# Binding a protein-serine/threonine phosphatase with a helical minibinder

The target, a bilaterian protein-serine/threonine phosphatase (possibly one domain of it): MAYSQSAFHTISQLTDYLLLSSAHAASSPTHLHVRGVTHVVNVTLHAQCPMPNYPKEIAATRIPIDDVPTAGLYNFFDRVADLIHDVKRKGGRVLVHCFAGRSRSATLCIAYLMKYSRMTLRQAHAFVKARRPLIRPNPGFWKQMIAYEKMLFGRNSVRMVNSKFGLIPDVYEAEYKNMVW

The 92-residue starting binder: MSRDDDEEDDRRFWRALERFIYVFERDFSEYGELFLDPEEERRRGRELYRIVRRHYRRRGFIELSVFESINYLAERSPAFARAKERVKRLLR

The predicted pose of the binder on its target:
């Protein structure tokens, strides 16, 4: 029985212990329990996504950030990366989600992979994109990830370039240069 | 003063765009094979165009992630395909 699942229903598995999804996919405590989730990181404002009543076996953390380029998600990169690592060390499984599972939560997962899996930004983005193809961090989050990579490694694997769409990360250049509008 | 207003308008735009994608995917998942009400689809297409036009007029461009979101919706709904064509004319 093959069922085509939209990103709305899909919980993307990044590693054995790290999952990435939308708020909708995170809204079923039973589904998360079956997936062995022990911790949820909800990257939304309360008004956008009230925290579901998870059973006590599932710890939940709110990161109250909008998906806008000026939001200071950088200020949470270390805290969330350390949380993910701590859950892993304790044998748990963490779900990181935002509203659509495309920008905020993807950014935090990429930051974690840079810090603890020692991937470059280019490698970490490719790793997550391959496992959740719909991710598209907003341009401000790209700038923040670029700054974080420099802080971690002293150099960058991705740079922002000018385009007719404003500033974009160079990882997008090949994709858009063949577009016709 | 103008800078603070621009930042709030940007926040409003990005939140609205994310909501269009979320609402579309929610309705598809809840109704499955059922068709959305055509009048509601047309209304949503008109609203998408209005928020993108307002954003473009303030900024002078639209971001690639905005373009990709419009394409995603347009591939899945005639109303959003019409909105995409209107955006293309706006950008010319």
């Amino acid at each position: 029985m093959a069922y085509s699942q939209s990103a709305f229903h899909t919980i993307s598995q990044l590693t054995d212990y790290l999952l990435l999804s939308s708020a909708h996919a995170a809204s079923s405590p039973t589904h998360l329990h079956v997936r062995g989730v022990t911790h949820v990181v909800n990257v939304t404002l309360h008004a956008q996504c009230p925290m579901p009543n998870y059973p006590k076996e599932i710890a939940a953390t709110r990161i109250p950030i909008d998906d806008v380029p000026t939001a200071g998600l950088y200020n949470f990169f270390d805290r969330v990366a350390d949380l993910i690592h701590d859950v892993k060390r304790k044998g748990g499984r963490v779900l990181v989600h935002c509203f659509a599972g495309r920008s905020r939560s993807a950014t935090l997962c990429i930051a974690y992979l840079m810090k603890y899996s020692r991937m470059t930004l280019r490698q970490a983005h490719a790793f997550v994109k391959a496992r959740r193809p719909l991710i598209r961090p907003n341009p401000g989050f790209w700038k923040q990830m670029i700054a974080y990579e420099k802080m971690l490694f002293g150099r960058n694997s991705v740079r922002m370039v000018n385009s007719k769409f404003g500033l974009i990360p160079d990882v997008y250049e090949a994709e858009y240069k063949n577009m016709v509008w | 003063m103008s800078r603070d207003d621009d930042e709030e308008d940007d926040r409003r735009f990005w939140r609205a765009l994310e909501r269009f994608i979320y609402v579309f995917e929610r309705d598809f998942s809840e109704y499955g094979e059922l068709f959305l009400d055509p009048e509601e689809e047309r209304r949503r297409g008109r609203e998408l165009y209005r928020i993108v036009r307002r954003h473009y007029r303030r900024r002078g461009f639209i971001e690639l992630s905005v373009f990709e979101s419009i394409n995603y919706l347009a591939e899945r709904s005639p109303a959003f395909a019409r909105a995409k064509e209107r955006v293309k004319r706006l950008l010319r």

The site had two main parts. The binder's helix 1 lay along the target's Phe8, Gln48, Asp66 to Pro69, Phe99 and Arg104. Helices 3 and 4, with a nearby loop, met the target's Arg136, Pro139 and the largely hydrophobic stretch from Phe165 to Trp181.

All structures and binding effects here were model predictions, and experiments might show something different. Each step changed the template, meaning the best design so far, which was initially the starting binder. Changes always refer to binder residues.

## Helix 1 at the target's Arg104 and Phe99

Step 1 made p.Glu18Tyr in helix 1. The glutamate had formed a salt bridge with the target's Arg104, hydrogen-bonded to Gln48 and rested on Phe99, close to the like-charged Asp67. The variant was expected to be a weaker binder and was dropped. It could not be placed confidently on the target, perhaps because a bulky neutral ring could not replace the charge pair.

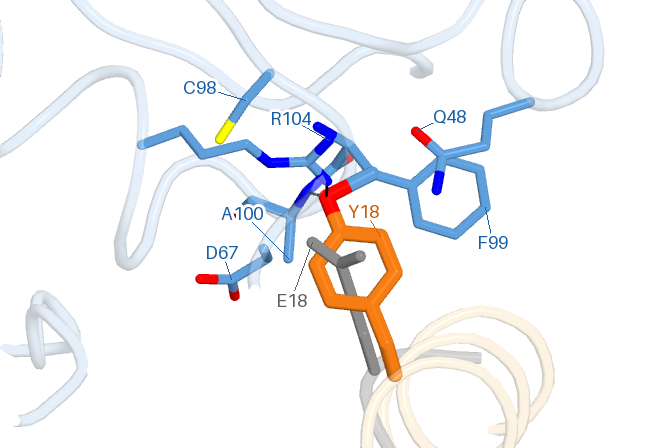
The p.Glu18Tyr change near target Gln48, Phe99 and Arg104, with the old side chain gray, the new one orange and target residues blue. Only one of the repeated predictions is pictured each time, with dashes for its possible hydrogen bonds; the text follows the consensus of the predictions, so the two can differ.

Step 2 combined p.Glu18Asp, at that same salt bridge, with the loop changes p.Ser29Asp and p.Phe35Leu. Ser29 had grazed the target's His9, and Phe35 had no lasting contact. Expected to be a stronger binder, this design became the template. Asp18 kept the glutamate's partners and also packed against the target's Asp67, while the loop contacts stayed as they were. A shorter acid may have fitted more snugly, though no single change could be credited.

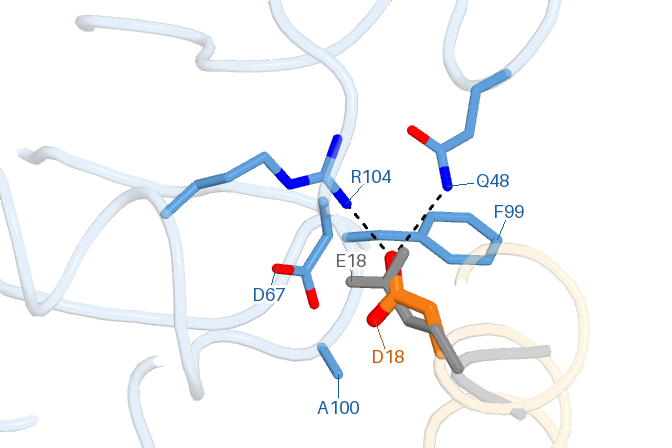
The p.Glu18Asp change beside target Gln48, Asp67, Phe99 and Arg104.

Step 3 introduced p.Tyr22Asn, p.Glu63Val and p.Tyr72Trp. Tyr22 in helix 1 had lain against the target's Phe8, His24 and Phe99, the loop residue Glu63 against Pro139, and Tyr72 in helix 3 had brushed Leu134. A much weaker binder was expected, so the template stayed. No reliable binding arrangement emerged. Removing a ring from an aromatic patch was one plausible cause among the three changes.

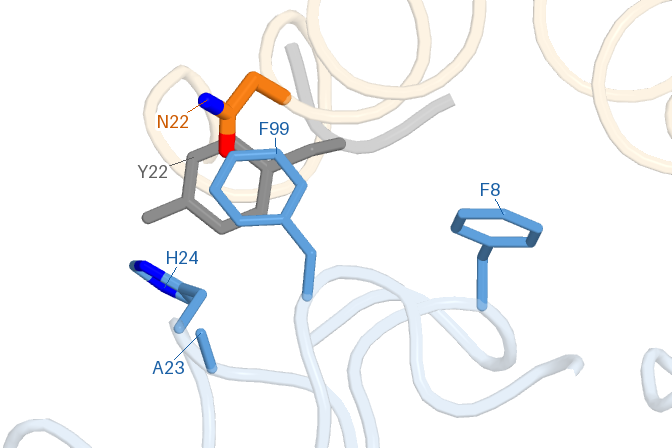
The p.Tyr22Asn change among target Phe8, His24 and Phe99.

## Helix 3 and its neighboring loop

Step 4 tried p.Leu64Pro in helix 3, where leucine had nestled among the target's Phe165, Ile168, Tyr172 and Tyr176. The result was expected to be a far weaker binder and was discarded. Its position on the target was uncertain. Proline probably filled the hydrophobic pocket poorly, and it also lacks a backbone NH for hydrogen bonding.

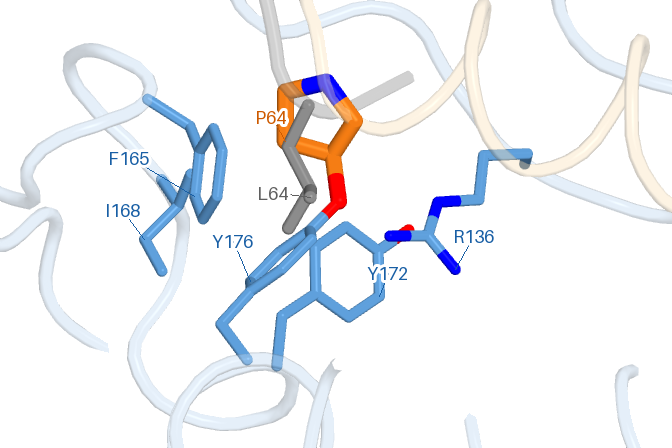
The p.Leu64Pro change facing target Phe165, Ile168, Tyr172 and Tyr176.

Step 5 paired p.Ser65Asp with p.Tyr72Met, both in helix 3. The serine had only skimmed the target's Arg136 and Pro139, and the tyrosine Leu134. This pair was expected to give a stronger binder, and both changes entered the template. Asp65 now packed against the target's Arg136 and Pro139, and Met72 reached Arg102. An acid beside an arginine and a flexible hydrophobic side chain could each have helped, but they were not tested apart.

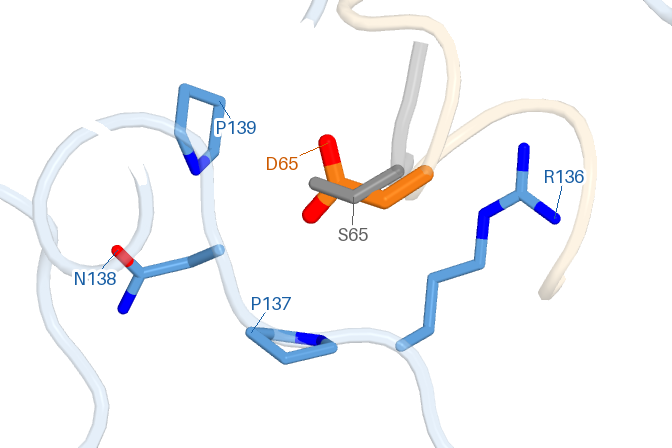
The p.Ser65Asp change next to target Arg136 and Pro139.

In step 6, p.Tyr31His altered a loop residue with no persistent target contact, while p.Leu64Ser replaced the leucine lying against the target's Phe165, Ile168, Tyr172 and Met179. The design was expected to be a weaker binder and was set aside. His31 just reached the target's Gln5. Ser64 touched Phe165 and Tyr176 but lost the leucine's other partners, so an underfilled pocket was the likelier explanation.

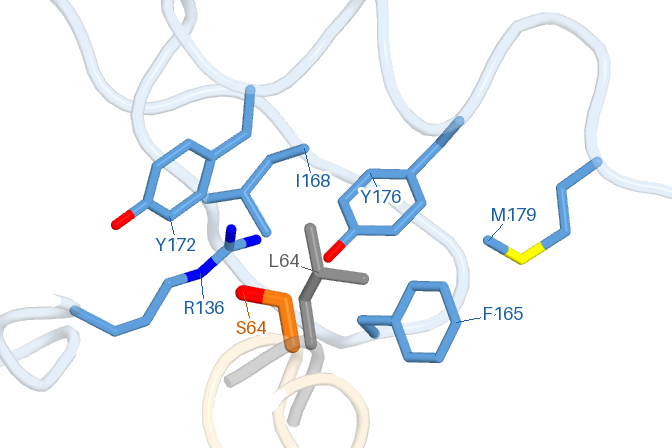
The p.Leu64Ser change with target Phe165, Ile168, Tyr172, Tyr176 and Met179.

Step 7 was p.Phe61His, in a loop where the phenyl ring had covered the target's Phe165 and Gly166. The prediction was for a weaker binder, leaving the template in place. Histidine made only glancing contact with the target's Lys164, Phe165 and Gly166, suggesting that a smaller, more polar ring suited this surface less well.

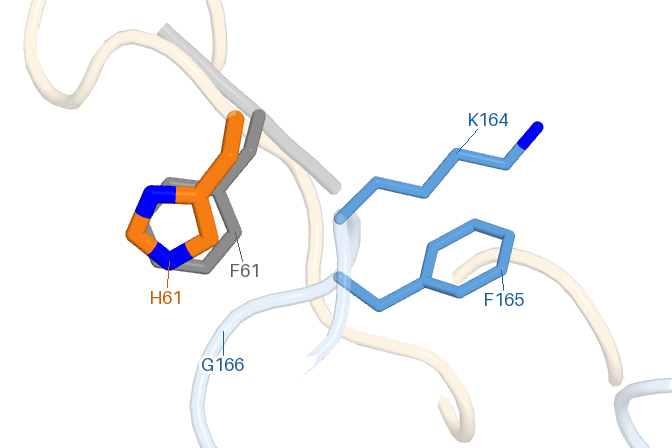
The p.Phe61His change beside target Lys164, Phe165 and Gly166.

## Around the target's Phe8 and Phe99

Step 8 joined p.Glu25Asp in helix 1 to p.Lys88Tyr in helix 4. The old residues had leaned on the target's Phe8 and Trp181, respectively. Together the changes were expected to make a weaker binder, and neither was kept. Both contacts survived, and Asp25 added a hydrogen bond to the target's Ser22, although binder Arg26 left Phe8. These shifts did not clearly explain the decline.

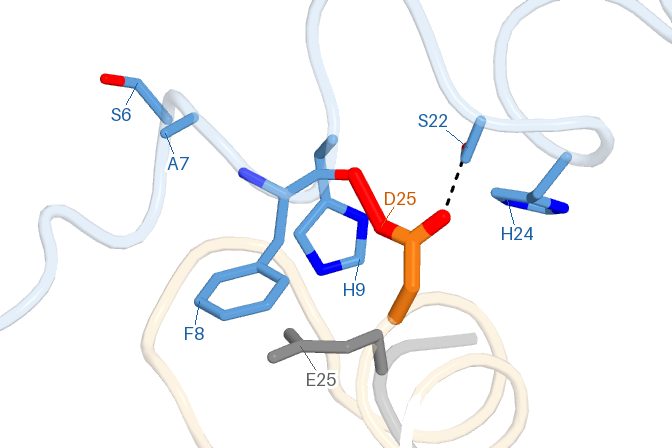
The p.Glu25Asp change near target Phe8 and Ser22.

Step 9 brought p.Asp18Glu, p.Tyr31Trp and p.Glu68Asp. Asp18 had engaged the target's Gln48, Phe99 and Arg104, Tyr31 had no stable partner, and Glu68 in helix 3 had packed on Arg136. This combination was expected to be a weaker binder and was not retained. Glu18 preserved the aspartate's contacts, and Trp31 found none. Asp68 formed a salt bridge with the target's Arg136 but sat near Glu175. That repulsion, or the packing lost by binder Trp14, Arg19 and Ile21, may have outweighed the new bridge.

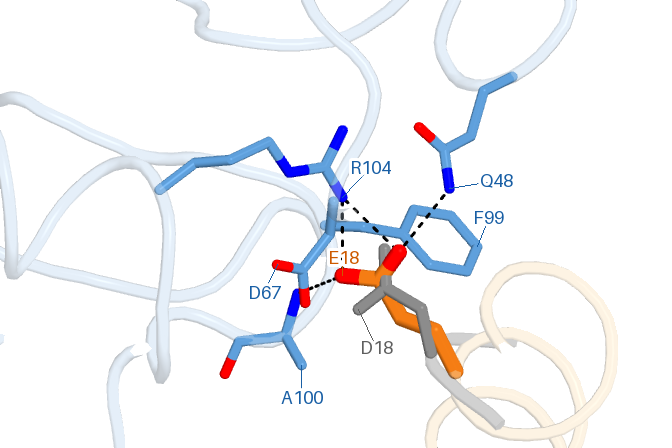
The p.Asp18Glu change with target Gln48, Asp67, Phe99 and Arg104.

Step 10 made p.Tyr22Trp alone, at a residue then touching the target's Ala23, His24 and Phe99. A far weaker binder was expected, and tyrosine stayed. Tryptophan held on to the target's Ala23 and Phe99 but lost His24, and binder Arg26 and Asp65 also gave up packing. The larger ring may have disturbed how the binder sat, so aromatic character alone seemed insufficient here.

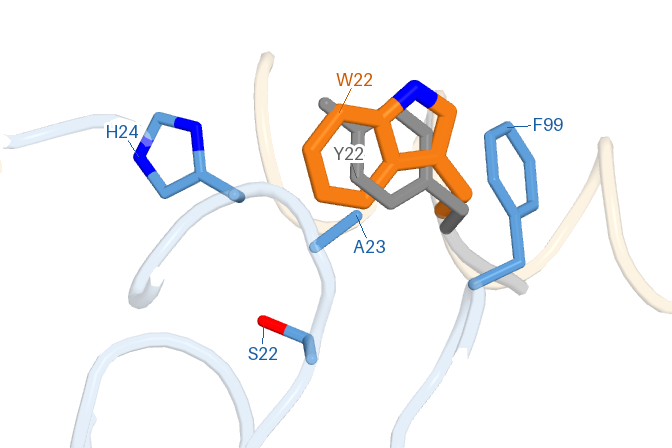
The p.Tyr22Trp change against target Ala23, His24 and Phe99.

## The edge by the target's N-terminus

Step 11 tested p.Tyr31Ser, at the loop position that lacked a regular target partner. The variant was expected to be about as strong a binder as the template, which was kept. Serine merely brushed the target's Gln5, consistent with a side chain that contributed little to the interface.

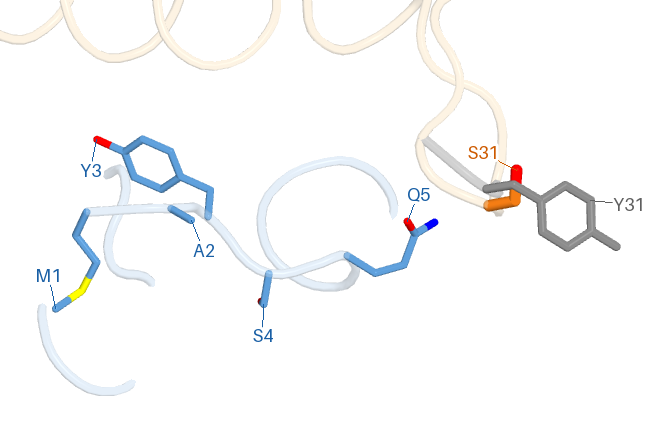
The p.Tyr31Ser change near target residues Met1 to Gln5.

Step 12 applied p.Arg76Tyr in helix 3, where arginine had been in faint contact with the target's Gln5. It was expected to yield a much weaker binder and was rejected. Tyrosine packed on the target's Ser4 and hydrogen-bonded to the backbone of Ser4 and Gln5. However, binder Asp18 lost its hydrogen bond to Gln48, and binder Ile21 and Arg26 lost packing. The new contacts at the edge may have come at the expense of helix 1.

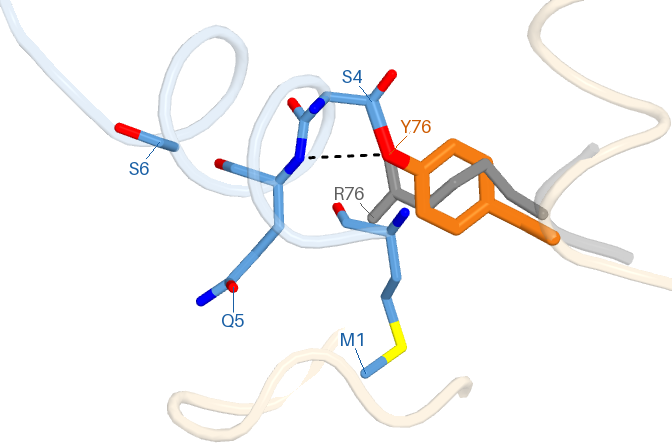
The p.Arg76Tyr change beside target Ser4 and Gln5.

## The target's Trp181 patch and the helix 1 face

Step 13 made p.Phe67Arg in helix 3. Phenylalanine had sat against the target's Phe165, Met179 and Trp181. The design was expected to be a stronger binder and took over as the template. Arginine retained those contacts and hydrogen-bonded to the Trp181 backbone. Binder Ile70 also reached Trp181, and binder Asp65 formed a salt bridge with Arg136. Replacing the rigid ring with a side chain whose stem is aliphatic may have let helix 3 settle better.

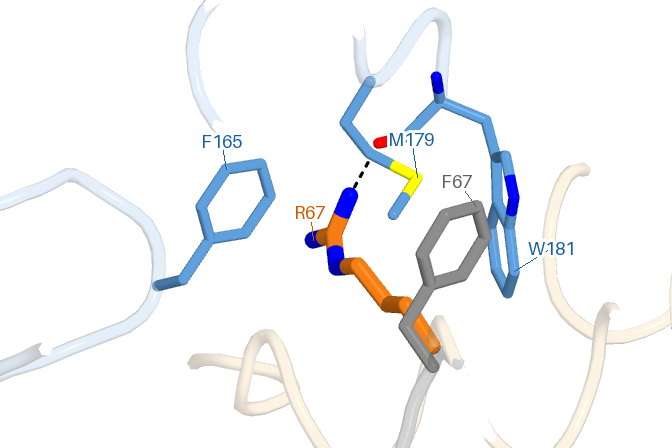
The p.Phe67Arg change among target Phe165, Met179 and Trp181.

Step 14 lengthened a loop residue with p.Asp29Glu. The aspartate had scarcely touched the target's His9. This variant was expected to be a far weaker binder, so Asp29 remained. Glutamate packed on the target's His9 and hydrogen-bonded to His24, but the backbone hydrogen bond from binder Phe28 to His9 disappeared, along with some packing by binder Trp14 and Asp18. The longer side chain possibly displaced the loop and helix 1.

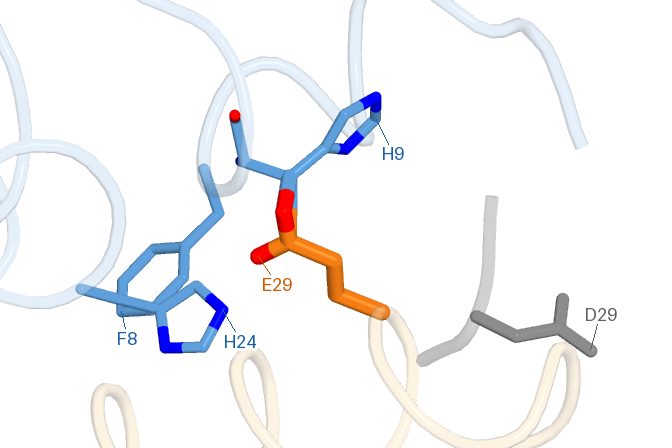
The p.Asp29Glu change near target Phe8, His9 and His24.

Step 15 coupled p.Asp18Glu with p.Asn71Ser. Asp18 had paired with the target's Arg104 and packed on Asp67 and Phe99, while Asn71 in helix 3 had both packed on and hydrogen-bonded to Trp181. The expectation was a much weaker binder, and both changes were dropped. Glu18 kept the salt bridge and bonded to the target's Gln48, but now lay close to Asp66 as well as Asp67. Ser71 hardly reached Trp181. Added repulsion, the lost hold on Trp181, or both could have been responsible.

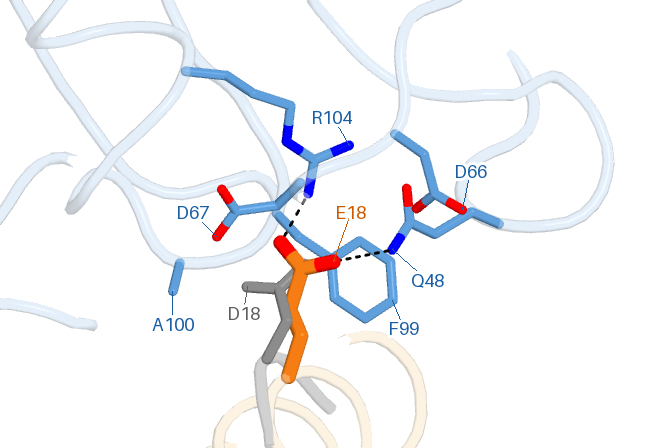
The p.Asp18Glu change beside target Gln48, Asp66, Asp67 and Arg104.

Step 16 combined p.Leu64Arg, p.Asp65Ser and p.Leu91Ala. Leu64 had occupied the pocket around the target's Phe165, Ile168, Tyr172 and Met179, Asp65 had paired with Arg136, and Leu91 in helix 4 had touched Trp181. The three were expected to produce a far weaker binder and were abandoned. The complex could not be modelled with confidence. Putting a charge in the pocket, removing a salt bridge and trimming a hydrophobic contact were all plausible causes.

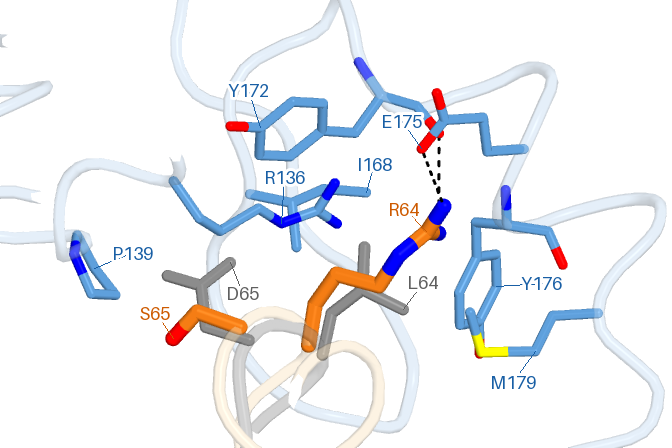
The p.Leu64Arg and p.Asp65Ser changes near target Arg136, Ile168, Tyr172 and Met179.

Step 17 made p.Arg67Ile, replacing the arginine that had packed on the target's Phe165, Met179 and Trp181 and bonded to the Trp181 backbone. Expected to be a stronger binder, it became the template. Isoleucine kept the packing without the hydrogen bond. Binder Tyr22 and Arg26 regained the target's Phe8, and binder Met72 reached Tyr3. Since both arginine and isoleucine outperformed phenylalanine, aliphatic packing probably mattered more here than a ring or a charge.

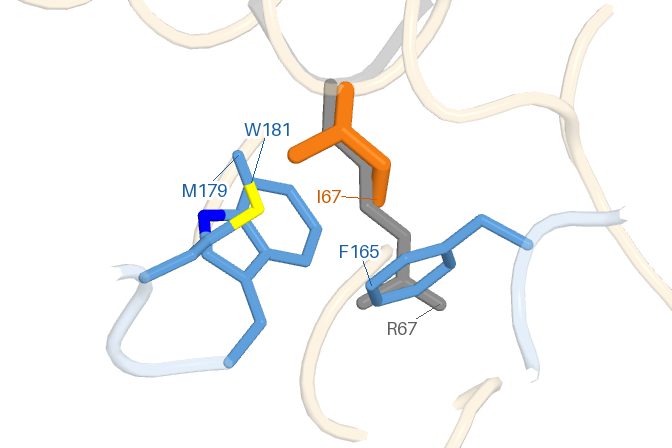
The p.Arg67Ile change against target Phe165, Met179 and Trp181.

## The whole interface

The best design overall came from step 17: MSRDDDEEDDRRFWRALDRFIYVFERDFDEYGELLLDPEEERRRGRELYRIVRRHYRRRGFIELDVIESINMLAERSPAFARAKERVKRLLR

It carried p.Glu18Asp, p.Ser29Asp, p.Phe35Leu, p.Ser65Asp, p.Phe67Ile and p.Tyr72Met. Its interface was predicted with confidence, and it was expected to be a far stronger binder than the starting design.

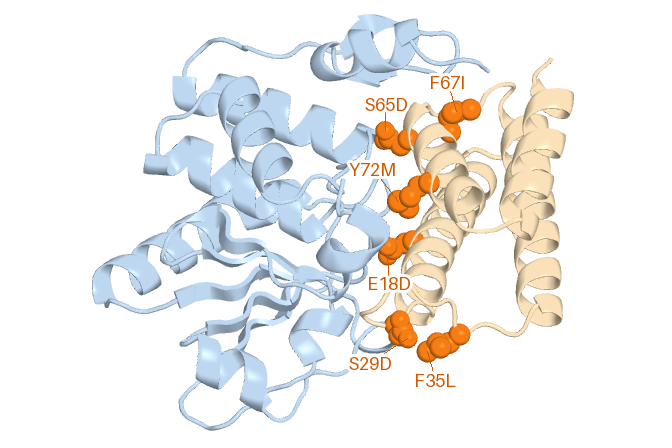
The final complex, with the target pale blue, the binder pale orange and side chains that differ from the start as orange spheres.

On the target's Phe165 to Trp181 surface, the predictions favored hydrophobic side chains of suitable shape: binder Phe61 over Phe165, Leu64 in the pocket and Ile67 beside Met179. Binder Ile70, Asn71 and helix 4 surrounded the target's Trp181, with Asn71 supplying a hydrogen bond.

The favored designs also placed acids opposite the target's arginines, with binder Asp18 at Arg104, Asp65 at Arg136 and Glu68 at Arg102, although the advantage of either aspartate was never isolated. Binder Tyr22 suited the target's Phe8 and Phe99. Binder Arg11, Trp14 and Arg15 contacted the target's Asp66 to Pro69 loop but were never varied, and position 31 appeared tolerant.

The predictions argued against tyrosine at binder position 18, tryptophan at 22 and histidine at 61, and every design that replaced Leu64 fared worse. They also disfavored Glu29 and Tyr76, whose new hydrogen bonds at the edge came with the loss of established contacts elsewhere.